# Side-chain replacements in a nanobody designed against a Megasphaera elsdenii electron transport complex

Target sequence: MTGKVAEATEPKYAHIKCRGGNGIAKLAYEYKGIHDCAAAKIVQQGPKFCKFGCLGFGNCTRACPFGAMSMGENGLPVVNKTLCTGCGKCASVCPNHVIELLPVSAKVSISCSSKDFGAPAMKNCKALCLGCGSCMRNCSHQEEGAIKIIDHLAVVNQDICHNCDNATCLTKCPTGAINEMIKGSFKKEENVG

Starting nanobody (VHH): QVQLQESGGGLVQPGGSLRLSCSASGSSFEYLMMGWYRQALGKQRELVANINIQGSTYYIDSVKGRFTISRDNAKNMVYLQMNSLKPEDTAVYFCNALALDLNGDPKVEEYWGQGTQVTVSS

The two are predicted to dock like this:
């Protein structure tokens, strides 16, 4: 096994890049059609004002052959990391592409897929990543490009973040779009203000 | 421009309680991430707790279970309830705000209060 192949073969699990559930993401209309994400997307790109997030109808949960996914009370999928094999079937059926395969060693990730910004985006979902760069600027691996802002969305390079010993990026996200994926990734050491 | 004013510090015996308050003015409070930091004599300022715009909280391990951060958006206030105080909690406590600037490219601006002294001694 080569070093680069070892990175590619690390176990992975499905991570949901949306926190805009019930009461968080504003609806533009009440959807009364077929409870299917693809069908809902055909109608004005879905009922949420946010056009990038989870459509909320569970195509991913029905596609999972391992019973690793269910719809949470907030209208978003919940993944059981123990049962998830990283097969990617959920990601392939998601019409908004909010599901990524995240290495099990990932310490932080972004739970948003929005490329929108500004006051209108904020009114439509208070949990979105606005692309403000706070997490990037508070990252100790900033020179290495561990976190970049691409199309108003923070993107974590997991290969770089693998080496992080204290995820200070977690302390400075006003919307909570960046999340701790492994307990203890941010330690109680000195924080820069 | 956000201005922050702390209150509620003081002298207390070990095992006692204090409640710190911080009022914020000059911006829409619902878009402020609020936090409490502390600086003990001869040490660098450290995070104690923060609360994001949705009300989700984070605490450092040394205060977890003893301290509670909360916010009241109607009153533009953030609070730090400090129970079971220990001498090592002695520090100047600073209110912190991260303000989302939604004019133009998104950015955050960070603001600090003047601090309030908390002293825990027998």
């Amino acid at each position: 096994m080569t070093g680069k192949v070892a990175e590619a073969t690390e176990p992975k699990y499905a991570h949901i890049k949306c926190r805009g559930g019930n009461g968080i993401a504003k609806l533009a209309y009440e959807y009364k059609g077929i409870h299917d994400c693809a069908a809902a997307k055909i109608v004005q790109q879905g009922p949420k004002f946010c056009k990038f997030g989870c459509l909320g109808f569970g195509n991913c949960t029905r596609a999972c052959p391992f019973g690793a996914m269910s719809m949470g009370e907030n209208g978003l999928p919940v993944v059981n990391k123990t049962l998830c094999t990283g097969c990617g079937k959920c990601a392939s059926v998601c019409p908004n592409h909010v599901i990524e395969l995240l290495p099990v060693s990932a310490k932080v990730s972004i739970s948003c897929s929005s490329k929108d910004f500004g006051a209108p985006a904020m009114k439509n979902c208070k949990a979105l990543c606005l692309g403000c760069g706070s997490c990037m600027r508070n990252c100790s691996h900033q020179e290495e490009g561990a976190i970049k802002i691409i199309d108003h969305l923070a993107v974590v390079n997991q290969d770089i973040c693998h080496n992080c010993d204290n995820a200070t990026c977690l302390t400075k996200c006003p919307t909570g779009a960046i999340n701790e994926m492994i307990k203890g990734s941010f330690k109680k050491e000195e924080n820069v203000g | 421009q956000v201005q922050l004013q702390e209150s509620g510090g003081g002298l207390v015996q070990p095992g006692g309680s204090l409640r710190l308050s911080c009022s914020a003015s000059g911006s829409s409070f619902e878009y402020l991430m609020m936090g409490w930091y502390r600086q003990a004599l001869g040490k660098q300022r450290e995070l104690v707790a923060n609360i994001n715009i949705q009300g989700s909280t984070y605490y450092i391990d040394s205060v977890k279970g003893r301290f509670t951060i909360s916010r009241d958006n109607a009153k533009n206030m953030v609070y730090l309830q400090m129970n079971s105080l220990k001498p090592e909690d002695t520090a100047v406590y600073f209110c912190n705000a991260l303000a989302l600037d939604l004019n133009g490219d998104p950015k955050v601006e960070e603001y600090w209060g003047q601090g309030t002294q908390v002293t825990v001694s027998s």

The target is a protein chain, possibly a single domain, from the electron transport complex of Megasphaera elsdenii. The site includes helical residues such as Ala119, Met122, Thr171 and Lys172, and loop residues such as Phe117, Lys126, Leu130, Cys132, Pro174 and Phe186. The nanobody meets it with its three CDR loops and part of its framework.

No experimental measurements enter this account: structures and binding effects alike are computational predictions. Numbering is sequential along each chain and follows no antibody scheme. Every replacement is in the binder, and each candidate is made from and compared with the parent, the best design so far.

## 1. L98W and P106V

For predicted binding, L98W with P106V is strongly detrimental. In CDR3, Trp98 lies against target Lys172 as leucine did, but the salt bridge from binder Glu110 to that lysine disappears, perhaps through crowding. Val106 keeps proline's contacts with target Leu130 and Cys132 but loses Phe117.

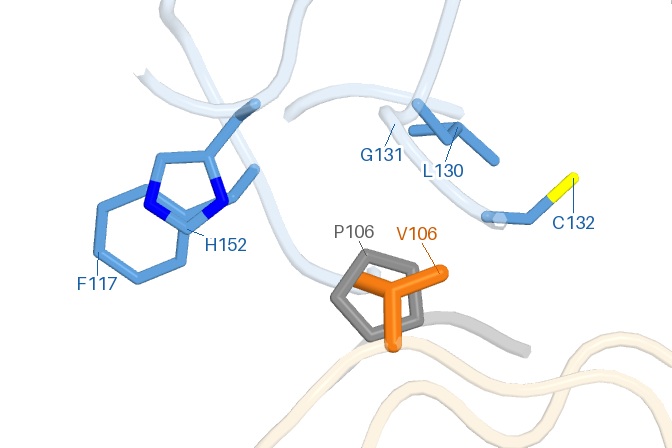
P106V near target Phe117, Leu130 and Cys132, with the old side chain gray, the new one orange and target residues blue. Only one of the repeated predictions is pictured each time, with dashes for its possible hydrogen bonds; a bond that most other predictions lack is treated as absent in the text.

## 2. E30I, M33G, Y58L and P106Y

This candidate is predicted to bind far more loosely than the parent. In CDR1, Ile30 only grazes the target, and Gly33 gives up methionine's packing against target Lys172, Cys173 and Pro174. Leu58 in CDR2 adds target Thr171, while Tyr106 trades target Leu130 and Cys132 for residues 118–120. The pose shifts, and binder Ile53 loses its backbone hydrogen bond to target Pro174.

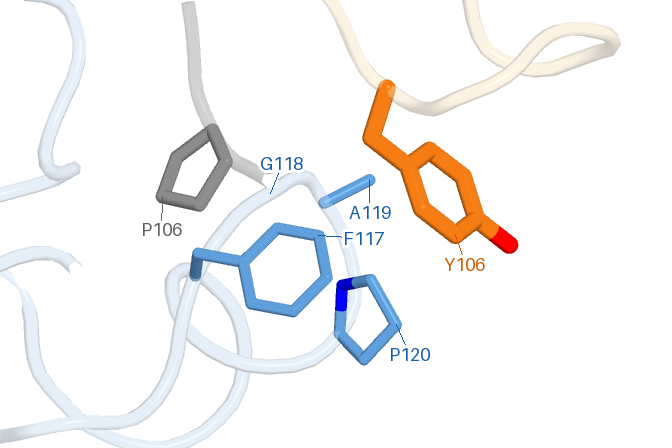
P106Y beside target Phe117 through Pro120, with the old binder laid onto the new pose.

## 3. N50D, L98F, K107R and E110V

Of parent and candidate, the better predicted binder is the parent. The nanobody adopts a different pose: Asp50 in CDR2 exchanges a hydrogen bond to the target Thr171 backbone for one to target His152, and Phe98 moves from target Lys172 toward Ala119 and Met122. Position 107 remains marginal. Valine cannot reproduce Glu110's salt bridge to target Lys172, which may contribute to the rearrangement.

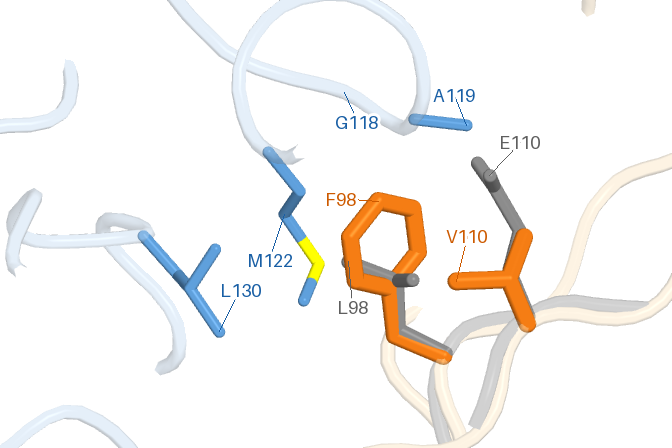
L98F and E110V near target Ala119 and Met122, with the old binder laid onto the new pose.

## 4. Q54M, S56R, L102I and K107S

Given these replacements, the nanobody is predicted to bind better. In CDR2, Met54 retains glutamine's contact with target Lys126 and also reaches Ile24, a plausible gain in nonpolar packing. Arg56 brings a like charge near target Arg19. In CDR3, Ile102 keeps target Ala119 and Met122 but leaves Gly118 and Leu130, and Ser107 remains peripheral. No single change can be credited, and all four are carried forward.

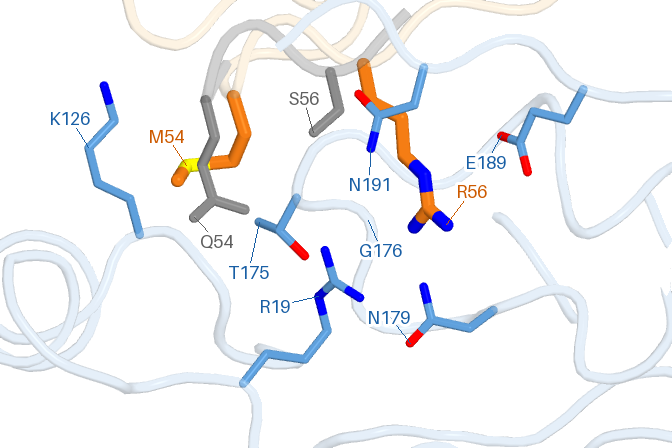
Q54M and S56R among target Arg19, Lys126, Thr175 and Asn179.

## 5. Y58L and L100I

The Y58L/L100I candidate is expected to bind better and becomes the parent. Leu58 lies against target Leu170, Thr171 and Phe186, where tyrosine met Thr171 and Lys187. Framework Leu47 and Ile60 also gain target Phe186, suggesting a better-filled hydrophobic patch. The apparent costs are that Ile100 in CDR3 keeps only target Leu130 and Pro174, and framework Tyr37 loses its hydrogen bond to target Lys172.

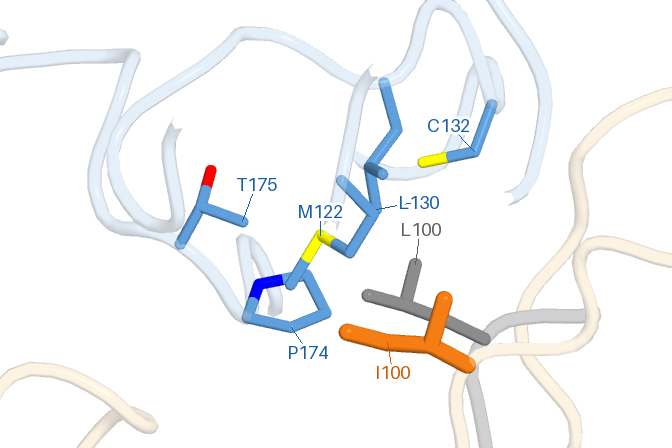
L100I near target Met122, Leu130, Cys132 and Pro174.

## 6. N50Y, N52M, I53Q and P106W

This combination is highly detrimental to predicted binding. No reliable pose emerges, so new contacts are unknown. In the parent, CDR2 residues Asn50, Asn52 and Ile53 sit closely against the target's Thr171–Thr175 segment. Added bulk and a polar side chain at 53 may disrupt that fit, as may tryptophan in place of the compact Pro106.

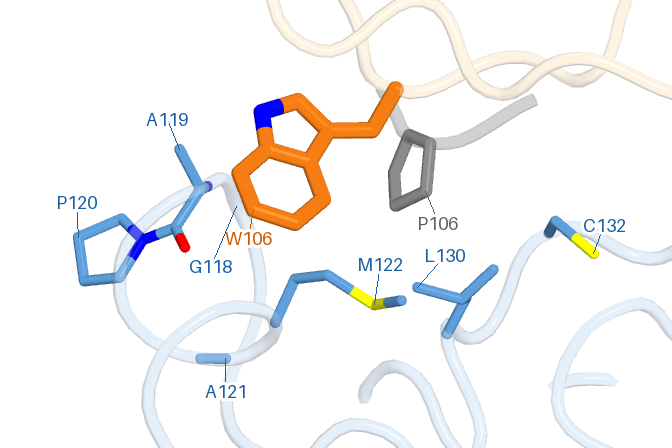
P106W near target Ala119, Met122 and Leu130, with the candidate laid onto the parent's pose.

## 7. M33Y, N52Y, I53W and R56D

Modelled binding is much weaker than the parent's, and the candidate cannot be placed with confidence. Aromatic rings replace three binder residues that surround target Pro174, where space is probably limited. Asp56 also reverses the charge of an arginine that, in the parent, hydrogen-bonds to target Asn179 despite lying near Arg19.

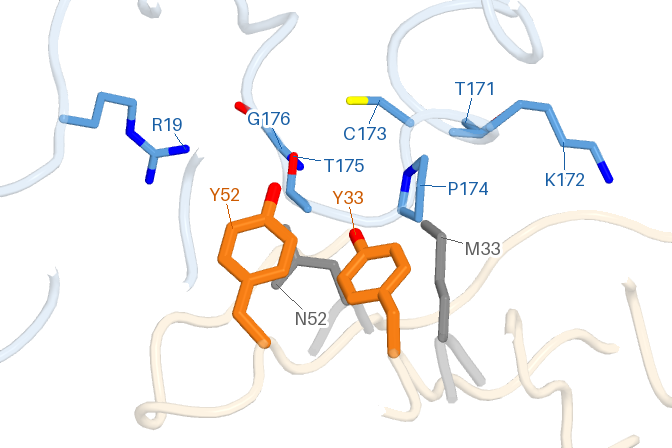
M33Y and N52Y beside target Thr171 through Gly176.

## 8. Y31F and M33F

Between this candidate and the parent, the predictions favor the parent by a wide margin. Phe33 touches the same target residues as methionine, while Phe31, lacking tyrosine's hydroxyl, keeps target Met122 but loses Lys126. Binder Asn52 also leaves target Pro174, and Ile53 leaves Lys126. A rigid ring at 33 may be displacing CDR2.

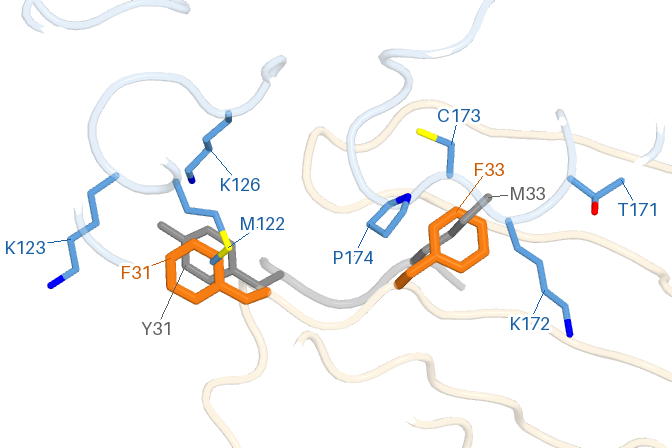
M33F and Y31F near target Met122, Lys126, Lys172 and Pro174.

## 9. R56A and I102V

With R56A and I102V, the nanobody is expected to bind about as well as before. Ala56 forfeits the hydrogen bond to target Asn179 but removes the like-charge pairing with Arg19, and these effects may cancel. Val102 still meets target Ala119 and adds Gly118. The parent is retained.

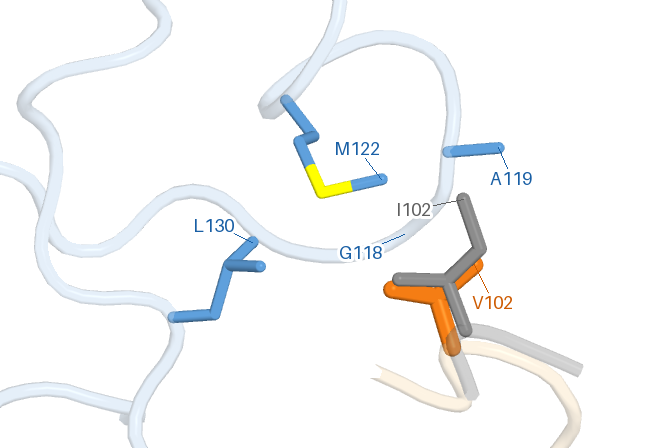
I102V near target Gly118, Ala119 and Met122.

## 10. M33S, L58Y and I102T

This candidate is predicted to bind better and becomes the parent. Ser33 touches only target Pro174, and the vacated space may be what lets binder Tyr37 regain its hydrogen bond to target Lys172. The restored Tyr58 covers leucine's patch and extends to target Glu180, with which binder Arg56 now forms a salt bridge. Thr102 keeps target Ala119. Binder Met54 gains target Ala127, although Asn50 loses its hydrogen bond and Asn52 its packing.

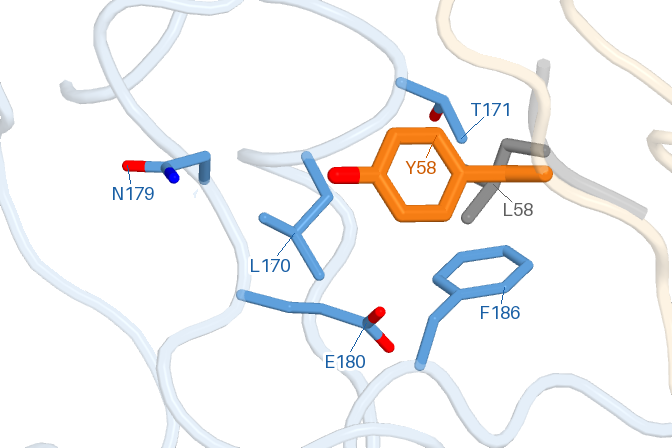
L58Y near target Leu170, Thr171, Glu180 and Phe186.

## 11. N50D, I53F and S107R

For modelled binding, these replacements are severely detrimental, leaving no dependable pose. The parent's Ile53 fits among target Lys126, Pro174 and Thr175, where phenylalanine may be too large. Asp50 puts a charge at a position packed against target Thr171, while position 107 had little contact to lose.

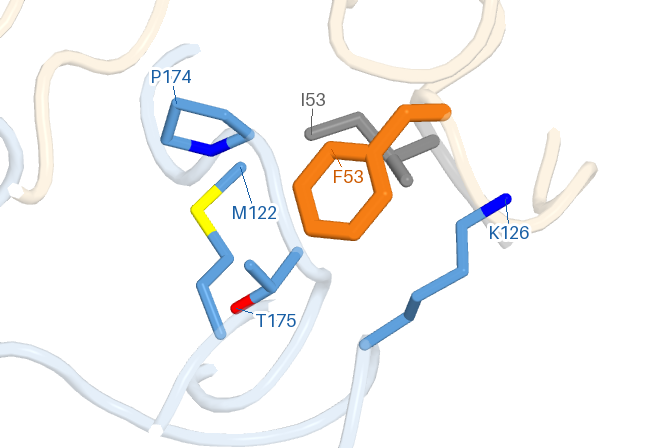
I53F near target Lys126, Pro174 and Thr175, with the candidate laid onto the parent's pose.

## 12. I53P and R56H

The candidate is computed to be a far weaker binder than the parent, and its placement is uncertain. Proline has no backbone NH and restricts the loop, so it could break position 53's backbone hydrogen bond with target Pro174. Histidine, shorter and mostly uncharged, is unlikely to sustain Arg56's salt bridge to target Glu180.

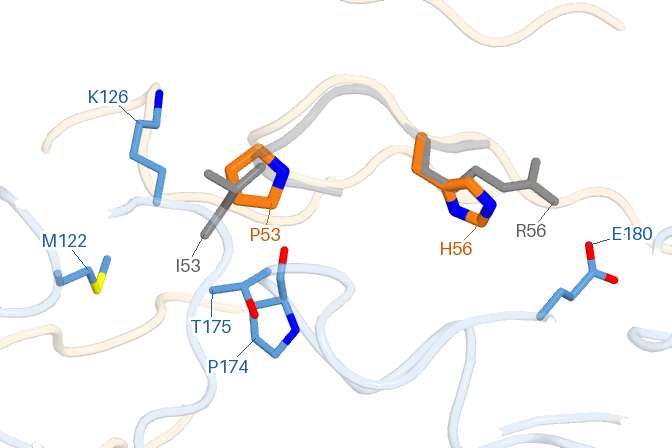
I53P and R56H near target Pro174 and Glu180, with the candidate laid onto the parent's pose.

## 13. Y58R, I100D and P106L

The parent is by far the better predicted binder, and the candidate yields no trustworthy pose. Asp100 introduces a charge where isoleucine meets target Met122, Leu130 and Pro174, and Arg58 does likewise beside target Leu170 and Phe186. Burying either would probably be costly. Leu106 also removes proline's constraint on CDR3.

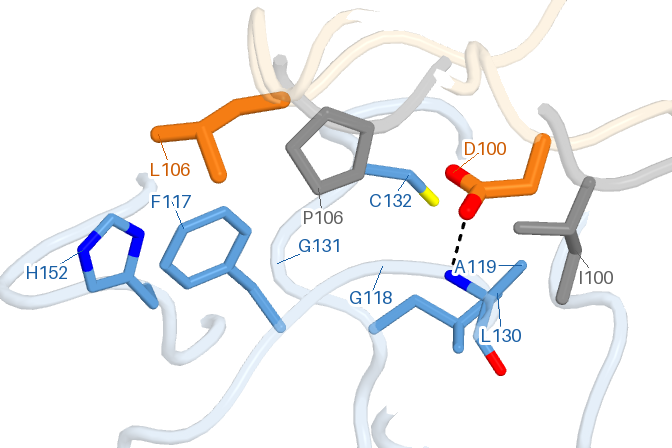
P106L and I100D near target Phe117, Leu130 and Cys132.

## 14. Y31I, S33A and I53F

With these changes, the nanobody is expected to bind much worse, and no pose is well supported. Ile31 removes the ring that lay against target Met122 and Lys126, and Ala33 removes a hydroxyl beside target Pro174. I53F, shared with candidate 11, is a plausible cause but is never tested alone.

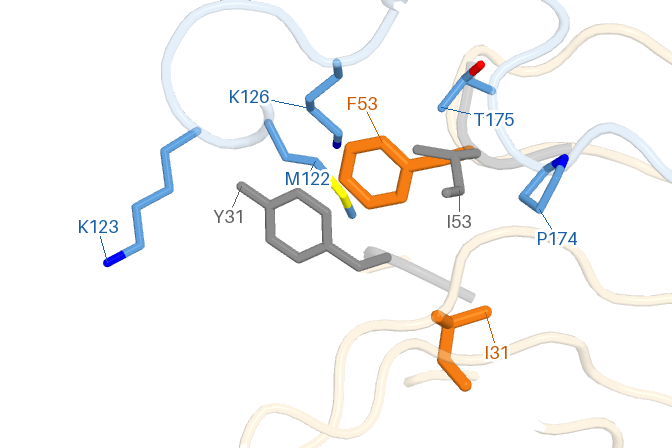
I53F and Y31I near target Met122, Lys126 and Pro174, with the candidate laid onto the parent's pose.

## 15. Y31F, Y58S and T102Y

This candidate is dropped, with much weaker predicted binding. Phe31 preserves tyrosine's contacts here, and Tyr102 adds target Gly118 and Met122. Ser58, however, only brushes target Thr171, leaving Leu170 and Phe186, while binder Arg56 loses target Glu180 and approaches Arg19. The losses around position 58 offer the most evident explanation.

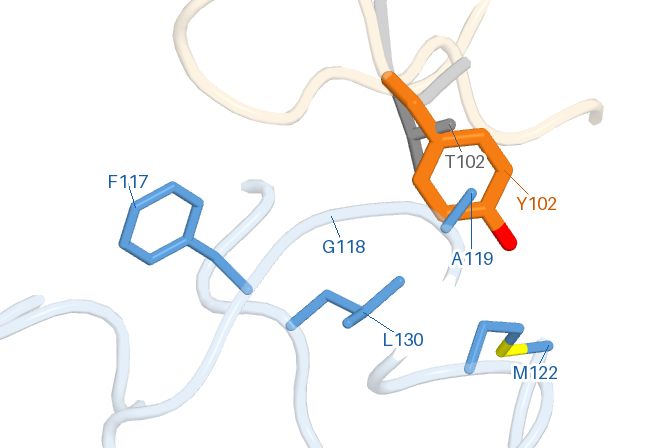
T102Y near target Gly118, Ala119 and Met122.

## 16. Y31H, S33N, Y58T and P106S

The computed effect on binding is strongly unfavorable. His31 loses target Lys126, Asn33 keeps target Pro174, and Thr58 retains only target Thr171. Ser106 makes just faint contact with the patch that proline covered. Binder Arg56 again leaves target Glu180, suggesting that a large neighbor at 58 may help position it.

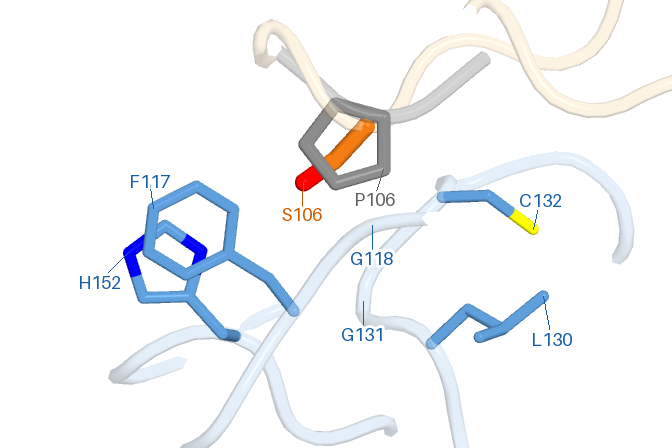
P106S near target Phe117, Leu130 and Cys132.

## Final design and target preferences

The best design overall is candidate 10: QVQLQESGGGLVQPGGSLRLSCSASGSSFEYLSMGWYRQALGKQRELVANINIMGRTYYIDSVKGRFTISRDNAKNMVYLQMNSLKPEDTAVYFCNALAIDTNGDPSVEEYWGQGTQVTVSS

It differs from the start by M33S, Q54M, S56R, L100I, L102T and K107S. It is predicted to bind far better, with a confidently modelled interface.

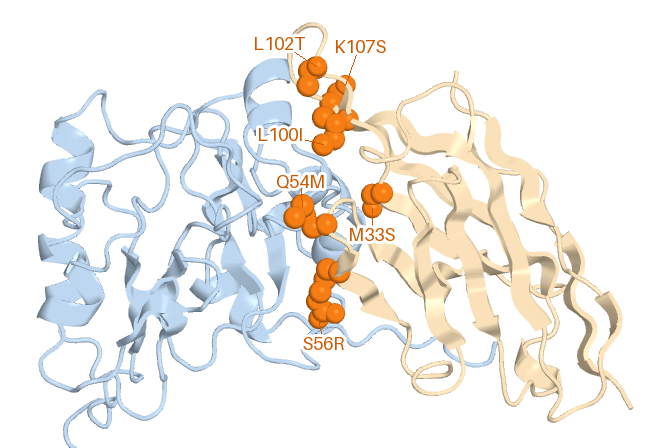
The final complex, with the target pale blue, the binder pale orange and side chains differing from the start as orange spheres.

Because replacements were always combined, preferences at single positions are inferences. The predictions favor keeping binder Ile53, with its backbone hydrogen bond to target Pro174, Pro106 against target Phe117, Leu130 and Cys132, and Tyr31 against target Met122 and Lys126. Every candidate altering one of these fares much worse. They also favor Tyr37 and an acidic Glu110 as partners for target Lys172, with Leu98 alongside.

The favored designs place a large hydrophobic side chain, tyrosine or leucine, at binder position 58 over target Leu170, Thr171 and Phe186. They have an aliphatic residue at 100 against target Leu130 and Pro174, and methionine at 54 reaching target Ile24. Serine suits 33 in the final context, while 56 and 102 appear more tolerant.

The predictions disfavor aromatic bulk at binder positions 33, 50, 52, 53 and 98, charges at 50, 58 and 100, and small polar residues at 58.